# Tuning a minibinder against a zeta toxin domain

The surface covered by this minibinder lay on a bacterial zeta toxin domain-containing protein. It comprised a helix displaying a tyrosine among charged side chains, a largely polar loop, and a stretch bearing histidine, valine and proline.

Target sequence: MPQLNIIVGGNGSGKTTFYYRYLSQYNLPFLNADEYAKKAWPDAPEKHSYEAAKEVEKLRQQLLASHQSFCFETVFSHPSKVDFIADAKARNFNINLYVIHIDSSPETNIARVNNRIHQGGHSVPEQKISERIPRMLNHVKLAIPLCDTISFYDNTDEKETHKCVAILQGNQIKTFRDVPQWVKSIIGEQK

Starting binder, 83 residues: MIKFNKNMTKEERKKIAEEVLKELEKNGLDVDKDFVEFAVEQLAISPEDKKSALGLVLKVTDTEDTKTFKAVDVIYEYVKKLM

The predicted pose of the binder on its target:
Amino acid sequence: MPQLNIIVGGNGSGKTTFYYRYLSQYNLPFLNADEYAKKAWPDAPEKHSYEAAKEVEKLRQQLLASHQSFCFETVFSHPSKVDFIADAKARNFNINLYVIHIDSSPETNIARVNNRIHQGGHSVPEQKISERIPRMLNHVKLAIPLCDTISFYDNTDEKETHKCVAILQGNQIKTFRDVPQWVKSIIGEQK
Amino acid sequence: MIKFNKNMTKEERKKIAEEVLKELEKNGLDVDKDFVEFAVEQLAISPEDKKSALGLVLKVTDTEDTKTFKAVDVIYEYVKKLM
Repeated sequence: MPQLNIIVGGNGSGKTTFYYRYLSQYNLPFLNADEYAKKAWPDAPEKHSYEAAKEVEKLRQQLLASHQSFCFETVFSHPSKVDFIADAKARNFNINLYVIHIDSSPETNIARVNNRIHQGGHSVPEQKISERIPRMLNHVKLAIPLCDTISFYDNTDEKETHKCVAILQGNQIKTFRDVPQWVKSIIGEQK
Repeated sequence: MIKFNKNMTKEERKKIAEEVLKELEKNGLDVDKDFVEFAVEQLAISPEDKKSALGLVLKVTDTEDTKTFKAVDVIYEYVKKLM
């Protein structure tokens, strides 16, 4: 059964670091549009973000169709990402979702995203950025019945990075001592 | 005919977005109105670097999927005719 590993969370939450620290050892294709752009257009990768995203989507569809295991990361703030999981499940992929979140003030998250977006020469309405995290968390909740494993990592504390706080596997819920509220909102209160 | 550039009013951009939504419907693409309005706005602001503007739209909306790339192609071709 091919493996689909999906790393989700806001920009700056630690998704790419999580991949290289914990998943890269399995040597599966890692689909990342920013890295694709840097490799294909090293002189001006930010100017080619559209082409990079388009090529990465083609690669995702090719790996799905050829029944090959792979990894990718996404903010997971659009419902099409839940649809993608449903399609992979219908194709008999084993779905592993890795949820990475920094439970910090909205102002901190907006500042990080605005800095990167402004480097691309454009500004983005603050409301569109701030609404992405609640949508991402809601989509994780909707994805629960579609995934074989969902793992939750709190990356808020710089001294204890990628702290695993809960694992959902089948109908089983395993929690660790200090489950944050953002996880409780997704999986419900545990005894 | 409205000239497509950064000097367009908000109402002119909304009118173009409504026409683009009709074109998307003709192509069998069901796309959110707010997405189309945002894409038209970004294309207007950056007339010389349309692909950078579209890349920003996809990153902000987190919509990097096959249906959205088809929709973006329709939006771009429509706007290109107005420039």

Every structure and outcome here came from computation, not from experiment. Each mutant was made from, and compared with, the best design so far, which I call the reference. The starting binder was the first reference, and all mutations were in the binder.

## 1. S52P/L56K/D65T/F69K

Per the model, S52P/L56K/D65T/F69K probably lowered affinity sharply, and no reliable complex emerged. Binder L56 had rested against target I117, H122 and V124, and binder F69 against target Y50, A53, K54 and E57. Lysines may have suited neither site, but the helical proline and the change at D65 could also have contributed.

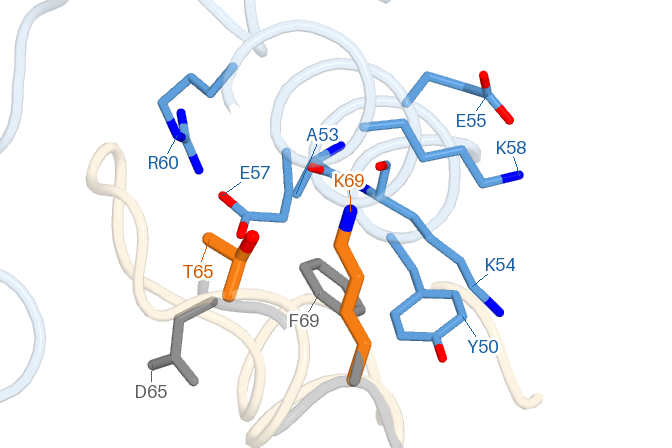
F69K and D65T overlaid on the reference pose near target Y50, K54, E57 and R60, with old side chains gray, new ones orange and target residues blue. These views use one predicted model apiece and draw its polar contacts as dashes; some don't hold up in repeat predictions, and the text doesn't count them.

## 2. D65E

When D65E was introduced, the predicted verdict was severe impairment. Binder D65, in a loop, had hydrogen-bonded to target S80, whereas the mutant could not be placed with confidence. Glutamate kept the charge but added a carbon, suggesting that geometry mattered.

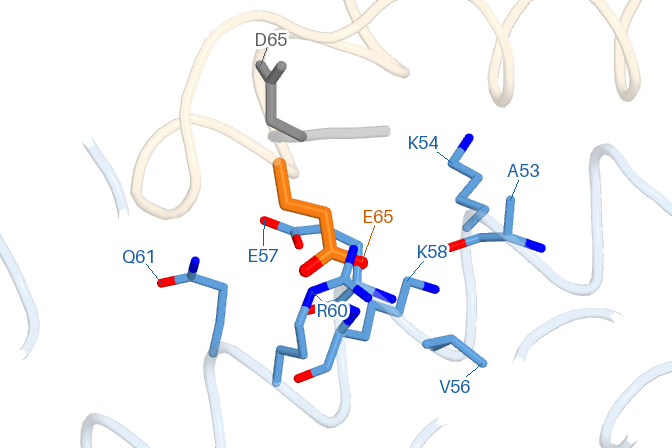
D65E overlaid on the reference pose near target E57, R60 and Q61.

## 3. D62S

As I read the prediction, D62S was a major loss for binding. Binder D62 had reached from its loop to hydrogen-bond with target T74, S77 and the backbone of F76 and S77, while forming a salt bridge with target K81. Serine, which gave no dependable complex, presumably lacked the reach and charge for that network.

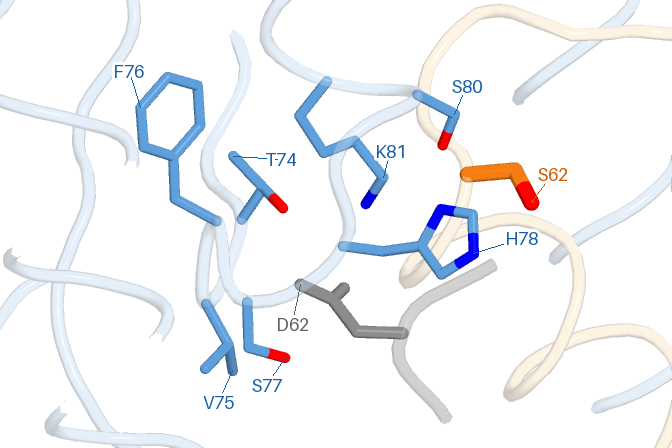
D62S overlaid on the reference pose beside target T74, F76, S77 and K81.

## 4. D62H

With D62H, modelled recognition of the target deteriorated badly, leaving the binding mode uncertain. Histidine could offer hydrogen bonds, but its mostly neutral ring was probably a poor substitute for a compact carboxylate beside target S77 and K81.

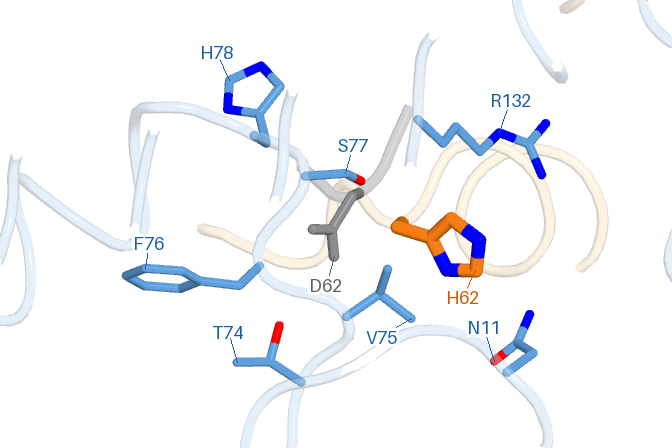
D62H with target T74, F76, S77, H78 and R132.

## 5. L54K/V60S/E64W/D65L

In silico, the affinity of L54K/V60S/E64W/D65L fell far below the reference, with no convincing placement. Binder L54 had touched target Y50, and binder V60 had met target V124 and K128. Both became polar, while two loop acids near target R60 and S80 became hydrophobic, so no single mutation could be blamed.

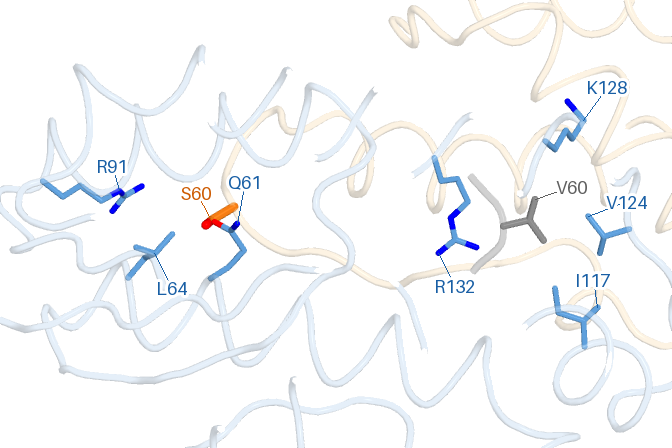
V60S overlaid on the reference pose near target V124, K128 and R132.

## 6. D62W

Given D62W, predicted binding dropped steeply, and the binder found no clear seat. Tryptophan could not replace the salt bridge to target K81, and its bulk may also have crowded the target loop.

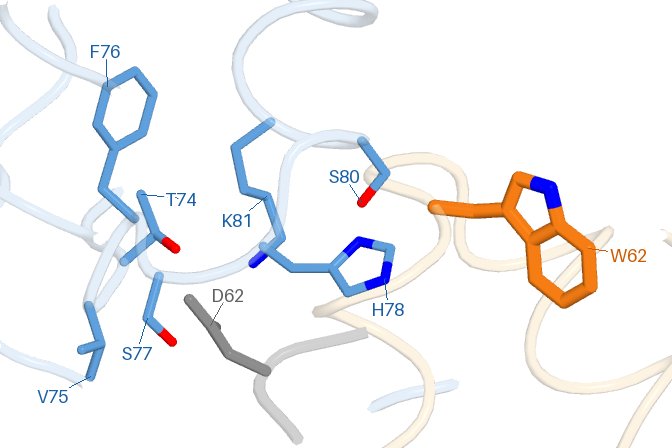
D62W overlaid on the reference pose beside target F76, S77 and K81.

## 7. F69D

According to the model, F69D probably weakened affinity greatly, and no trustworthy complex remained. The phenyl ring, on the binder's fourth helix, had lain across target Y50, A53, K54 and E57. Aspartate likely sacrificed that packing while bringing negative charge near target E57.

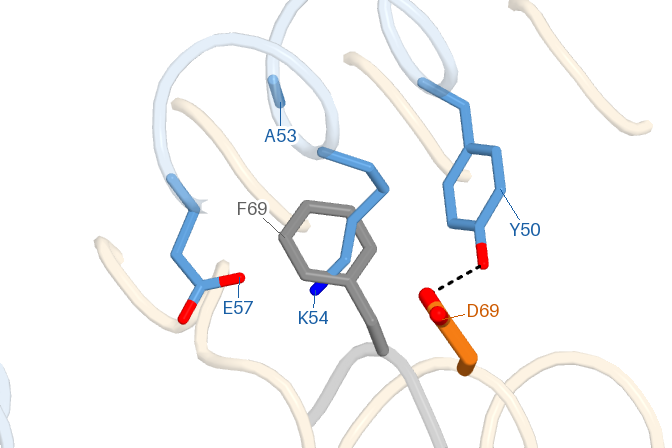
F69D facing target Y50, A53, K54 and E57.

## 8. A53S/L56Y/D62L/E64M

For A53S/L56Y/D62L/E64M, the computed verdict was heavy impairment, with the interface unresolved. Leucine at binder position 62 offered no polar group to target S77 or K81. That fitted the earlier D62 results, although changing binder L56, beside target H122, or binder E64, beside target A53, may have added to the cost.

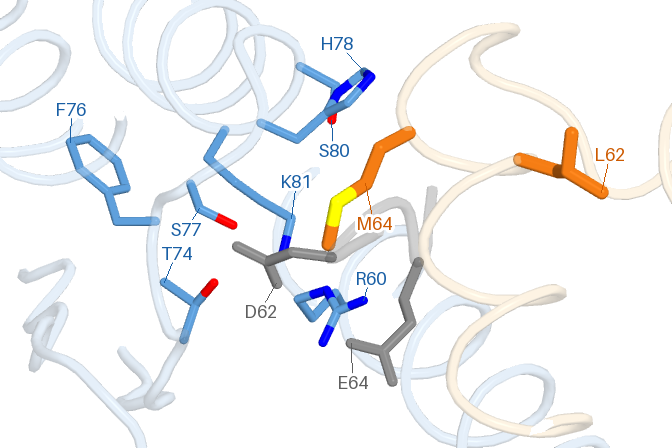
E64M and D62L overlaid on the reference pose near target R60, S77 and K81.

## 9. F38E/Q42S/S52Q/F69I

To my eye, F38E/Q42S/S52Q/F69I was a non-event for predicted binding, and it was not kept. Binder E38 gave up the ring's contact with target P125 but formed a salt bridge with target K128, and binder Q52 leaned on target K47. Binder I69 still packed against target K54 and E57. A smaller hydrophobe therefore seemed tolerable there, though gains and losses might have cancelled.

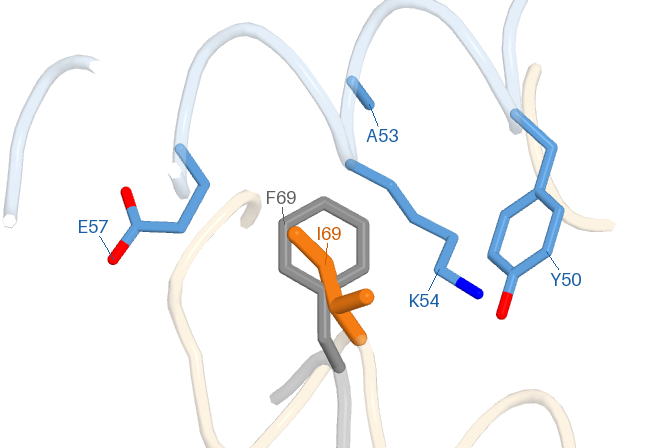
F69I against target Y50, A53, K54 and E57.

## 10. Q42N

After Q42N, modelled recognition continued about unaltered, and the reference stayed. Binder Q42, on the second helix, had only grazed target H122 and S123, and the shorter amide still brushed S123. There was apparently little to lose.

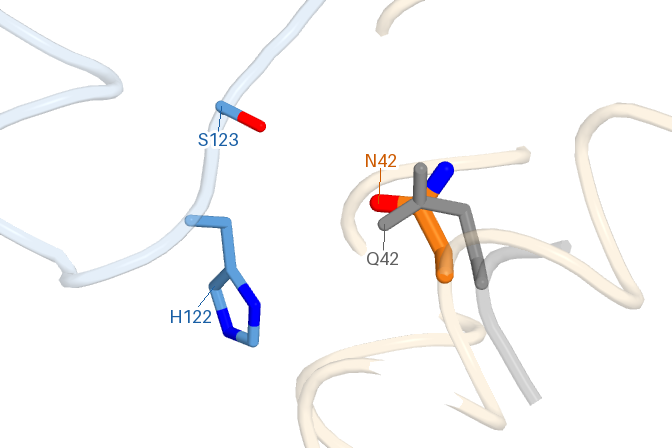
Q42N near target H122 and S123.

## 11. L54Y/G55I/D62K/D73E

The computed affinity of L54Y/G55I/D62K/D73E declined drastically, and no credible arrangement appeared. D62K reversed the charge facing target K81, plausibly turning attraction into repulsion. The other mutations all enlarged side chains near target Y50, and their share could not be separated.

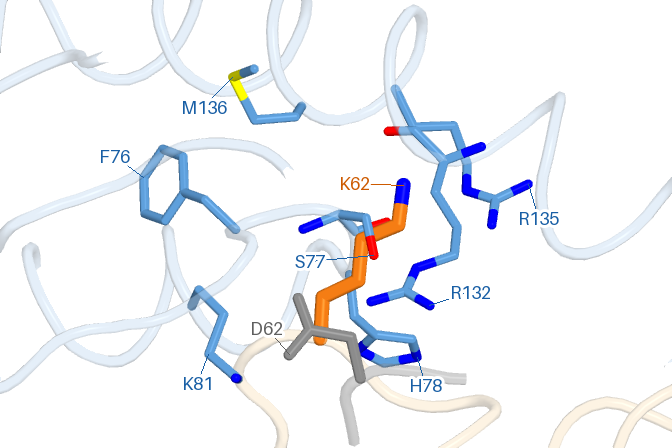
D62K overlaid on the reference pose near target S77, K81 and R132.

## 12. D65N

With D65N, expected binding plunged, and the binder's position became uncertain. Asparagine could in principle have kept the hydrogen bond to target S80, so that contact alone did not explain the result. Together with D65E, it suggested a need for both aspartate's charge and its length.

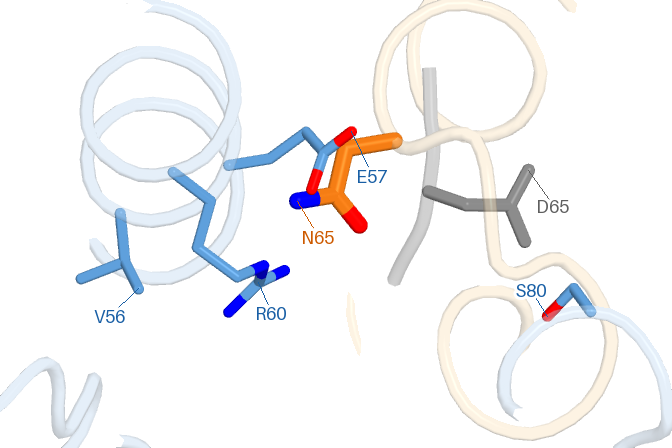
D65N overlaid on the reference pose near target E57, R60 and S80.

## 13. D73N

Per the model, D73N probably boosted affinity, and this mutant became the reference. Binder D73, on the fourth helix, had made a hydrogen bond to target Y50 and a salt bridge to target K54. Asparagine held no lasting contact with the target, so the contacts left the gain unexplained.

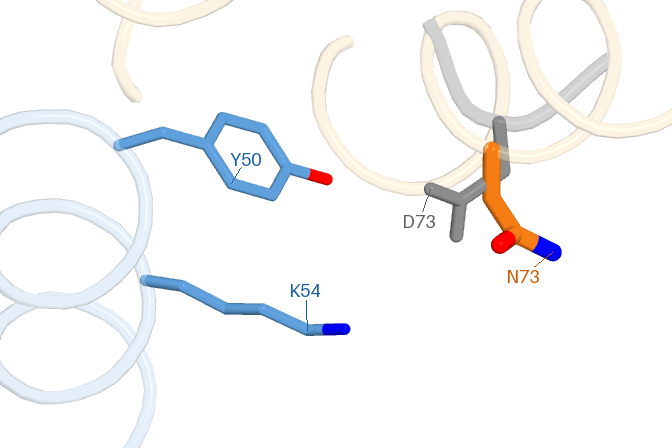
D73N near target Y50 and K54.

## 14. F38M/G55L/D62S/F69K

Once F38M/G55L/D62S/F69K was introduced, the predicted verdict was severe impairment, without a well-defined complex. The binder lost both the carboxylate facing target K81 and the ring lying against target Y50 and A53. D62S had been very damaging alone in the starting design and may have sufficed here.

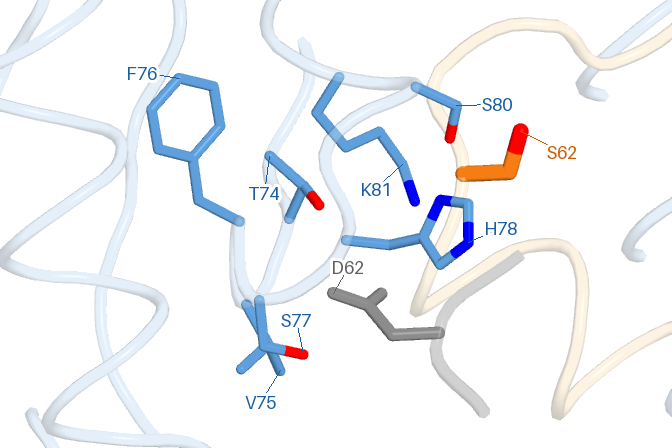
D62S overlaid on the reference pose beside target F76, S77 and K81.

## 15. I45A/K51E/S52Q/V72L

The way I saw it, I45A/K51E/S52Q/V72L was a gain for predicted binding, and all four mutations joined D73N in the reference. Binder K51, on the third helix, had packed against target Y50. Glutamate kept that contact, added target K47 and H48, and hydrogen-bonded to the backbone of target Y50 and E51, despite the latter's like charge. Backbone amides near the start of a helix often welcome a carboxylate, which may have applied here.

Binder L72 touched target Y50 as valine had, while binder A45 and Q52 made no persistent contact. K51E showed the clearest change, but it was never tested alone.

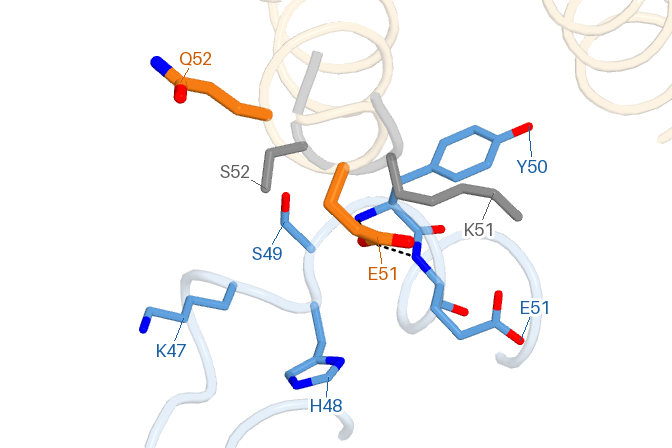
K51E and S52Q beside target K47, H48, S49, Y50 and E51.

## 16. N73D

When N73D was made, modelled recognition improved, and this reversion became the reference. Where asparagine had been disengaged, aspartate regained the hydrogen bond to target Y50 and the salt bridge to target K54. Elsewhere, binder S46 bonded to target H122, and binder K50 and the backbone of binder F69 engaged target Y50. Since the opposite swap had also helped, the preference here may have depended on the accompanying mutations.

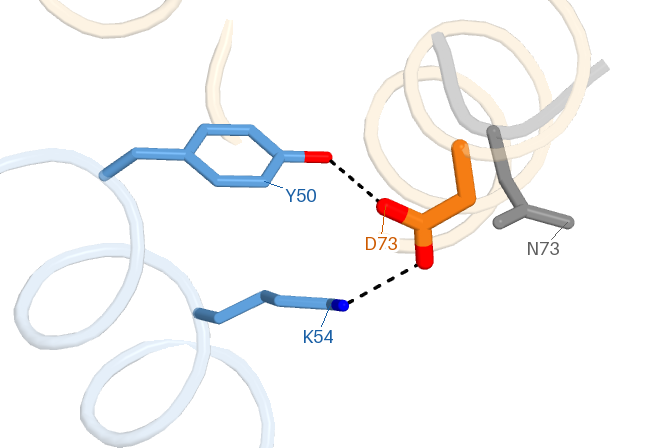
N73D with target Y50 and K54.

## 17. D62N

In silico, the affinity of D62N declined far below the reference. Asparagine kept a hydrogen bond to target S77 and touched target V75, but lost the bonds to the target's F76 and S77 backbone and the salt bridge with its K81. New contacts elsewhere, with target R132 and S80, did not compensate. With size nearly unchanged, the missing carboxylate was the likeliest cause, as for every other replacement here.

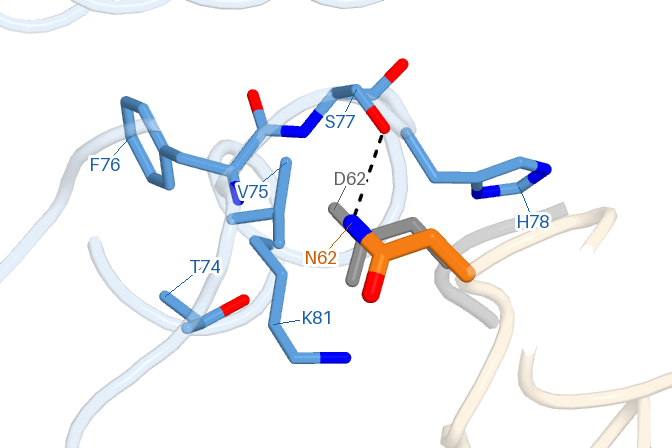
D62N beside target V75, F76, S77 and K81.

## 18. K50G

Given K50G, predicted binding dropped, and the mutation was not kept. Binder K50 had lain against target Y50, and glycine lost that contact. Binder E51 also let go of target K47 and H48, and binder S46 of target H122, perhaps because glycine loosened the third helix.

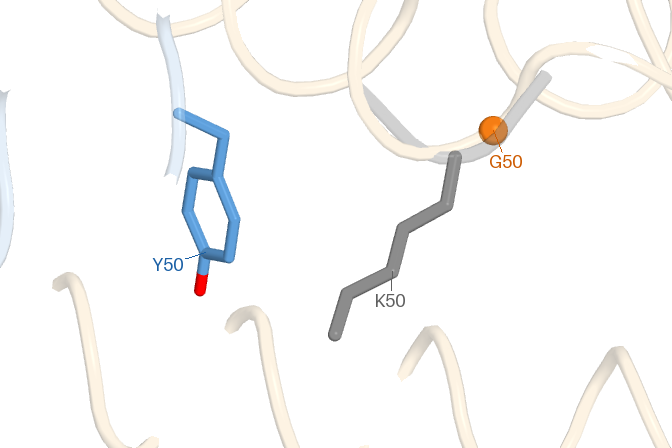
K50G next to target Y50.

## What the target favored

The best design was mutant 16, which differed from the start by I45A/K51E/S52Q/V72L. It ranked far above the start in the predictions, with a confidently modelled interface.

Final sequence: MIKFNKNMTKEERKKIAEEVLKELEKNGLDVDKDFVEFAVEQLAASPEDKEQALGLVLKVTDTEDTKTFKALDVIYEYVKKLM

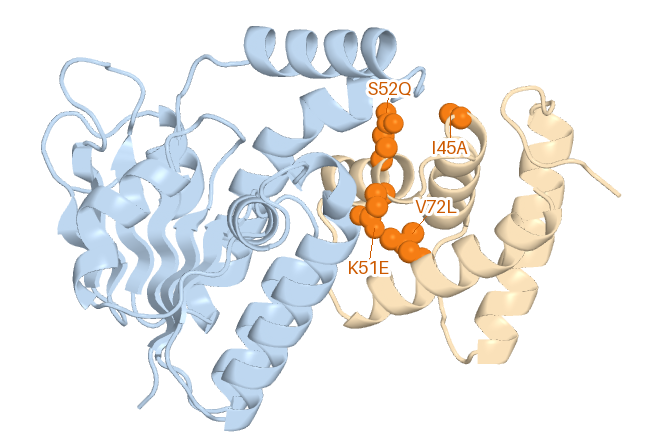
The whole final complex, with the target pale blue, the binder pale orange and side chains that differ from the start as orange spheres.

Above all, the predictions favored aspartate at binder position 62, facing target F76, S77 and K81. They also favored aspartate at binder position 65, although it had no listed role in the final interface. Around target Y50, they favored hydrophobic packing from binder L54, L58, F69 and L72, supported by binder K50 and E51 and, in that setting, D73. Binder L56 and V60 covered target H122 and V124, though neither was varied alone.

The changes to avoid, by these predictions, were replacing either of those loop aspartates, even conservatively, putting a charge at binder position 69, and putting glycine at binder position 50.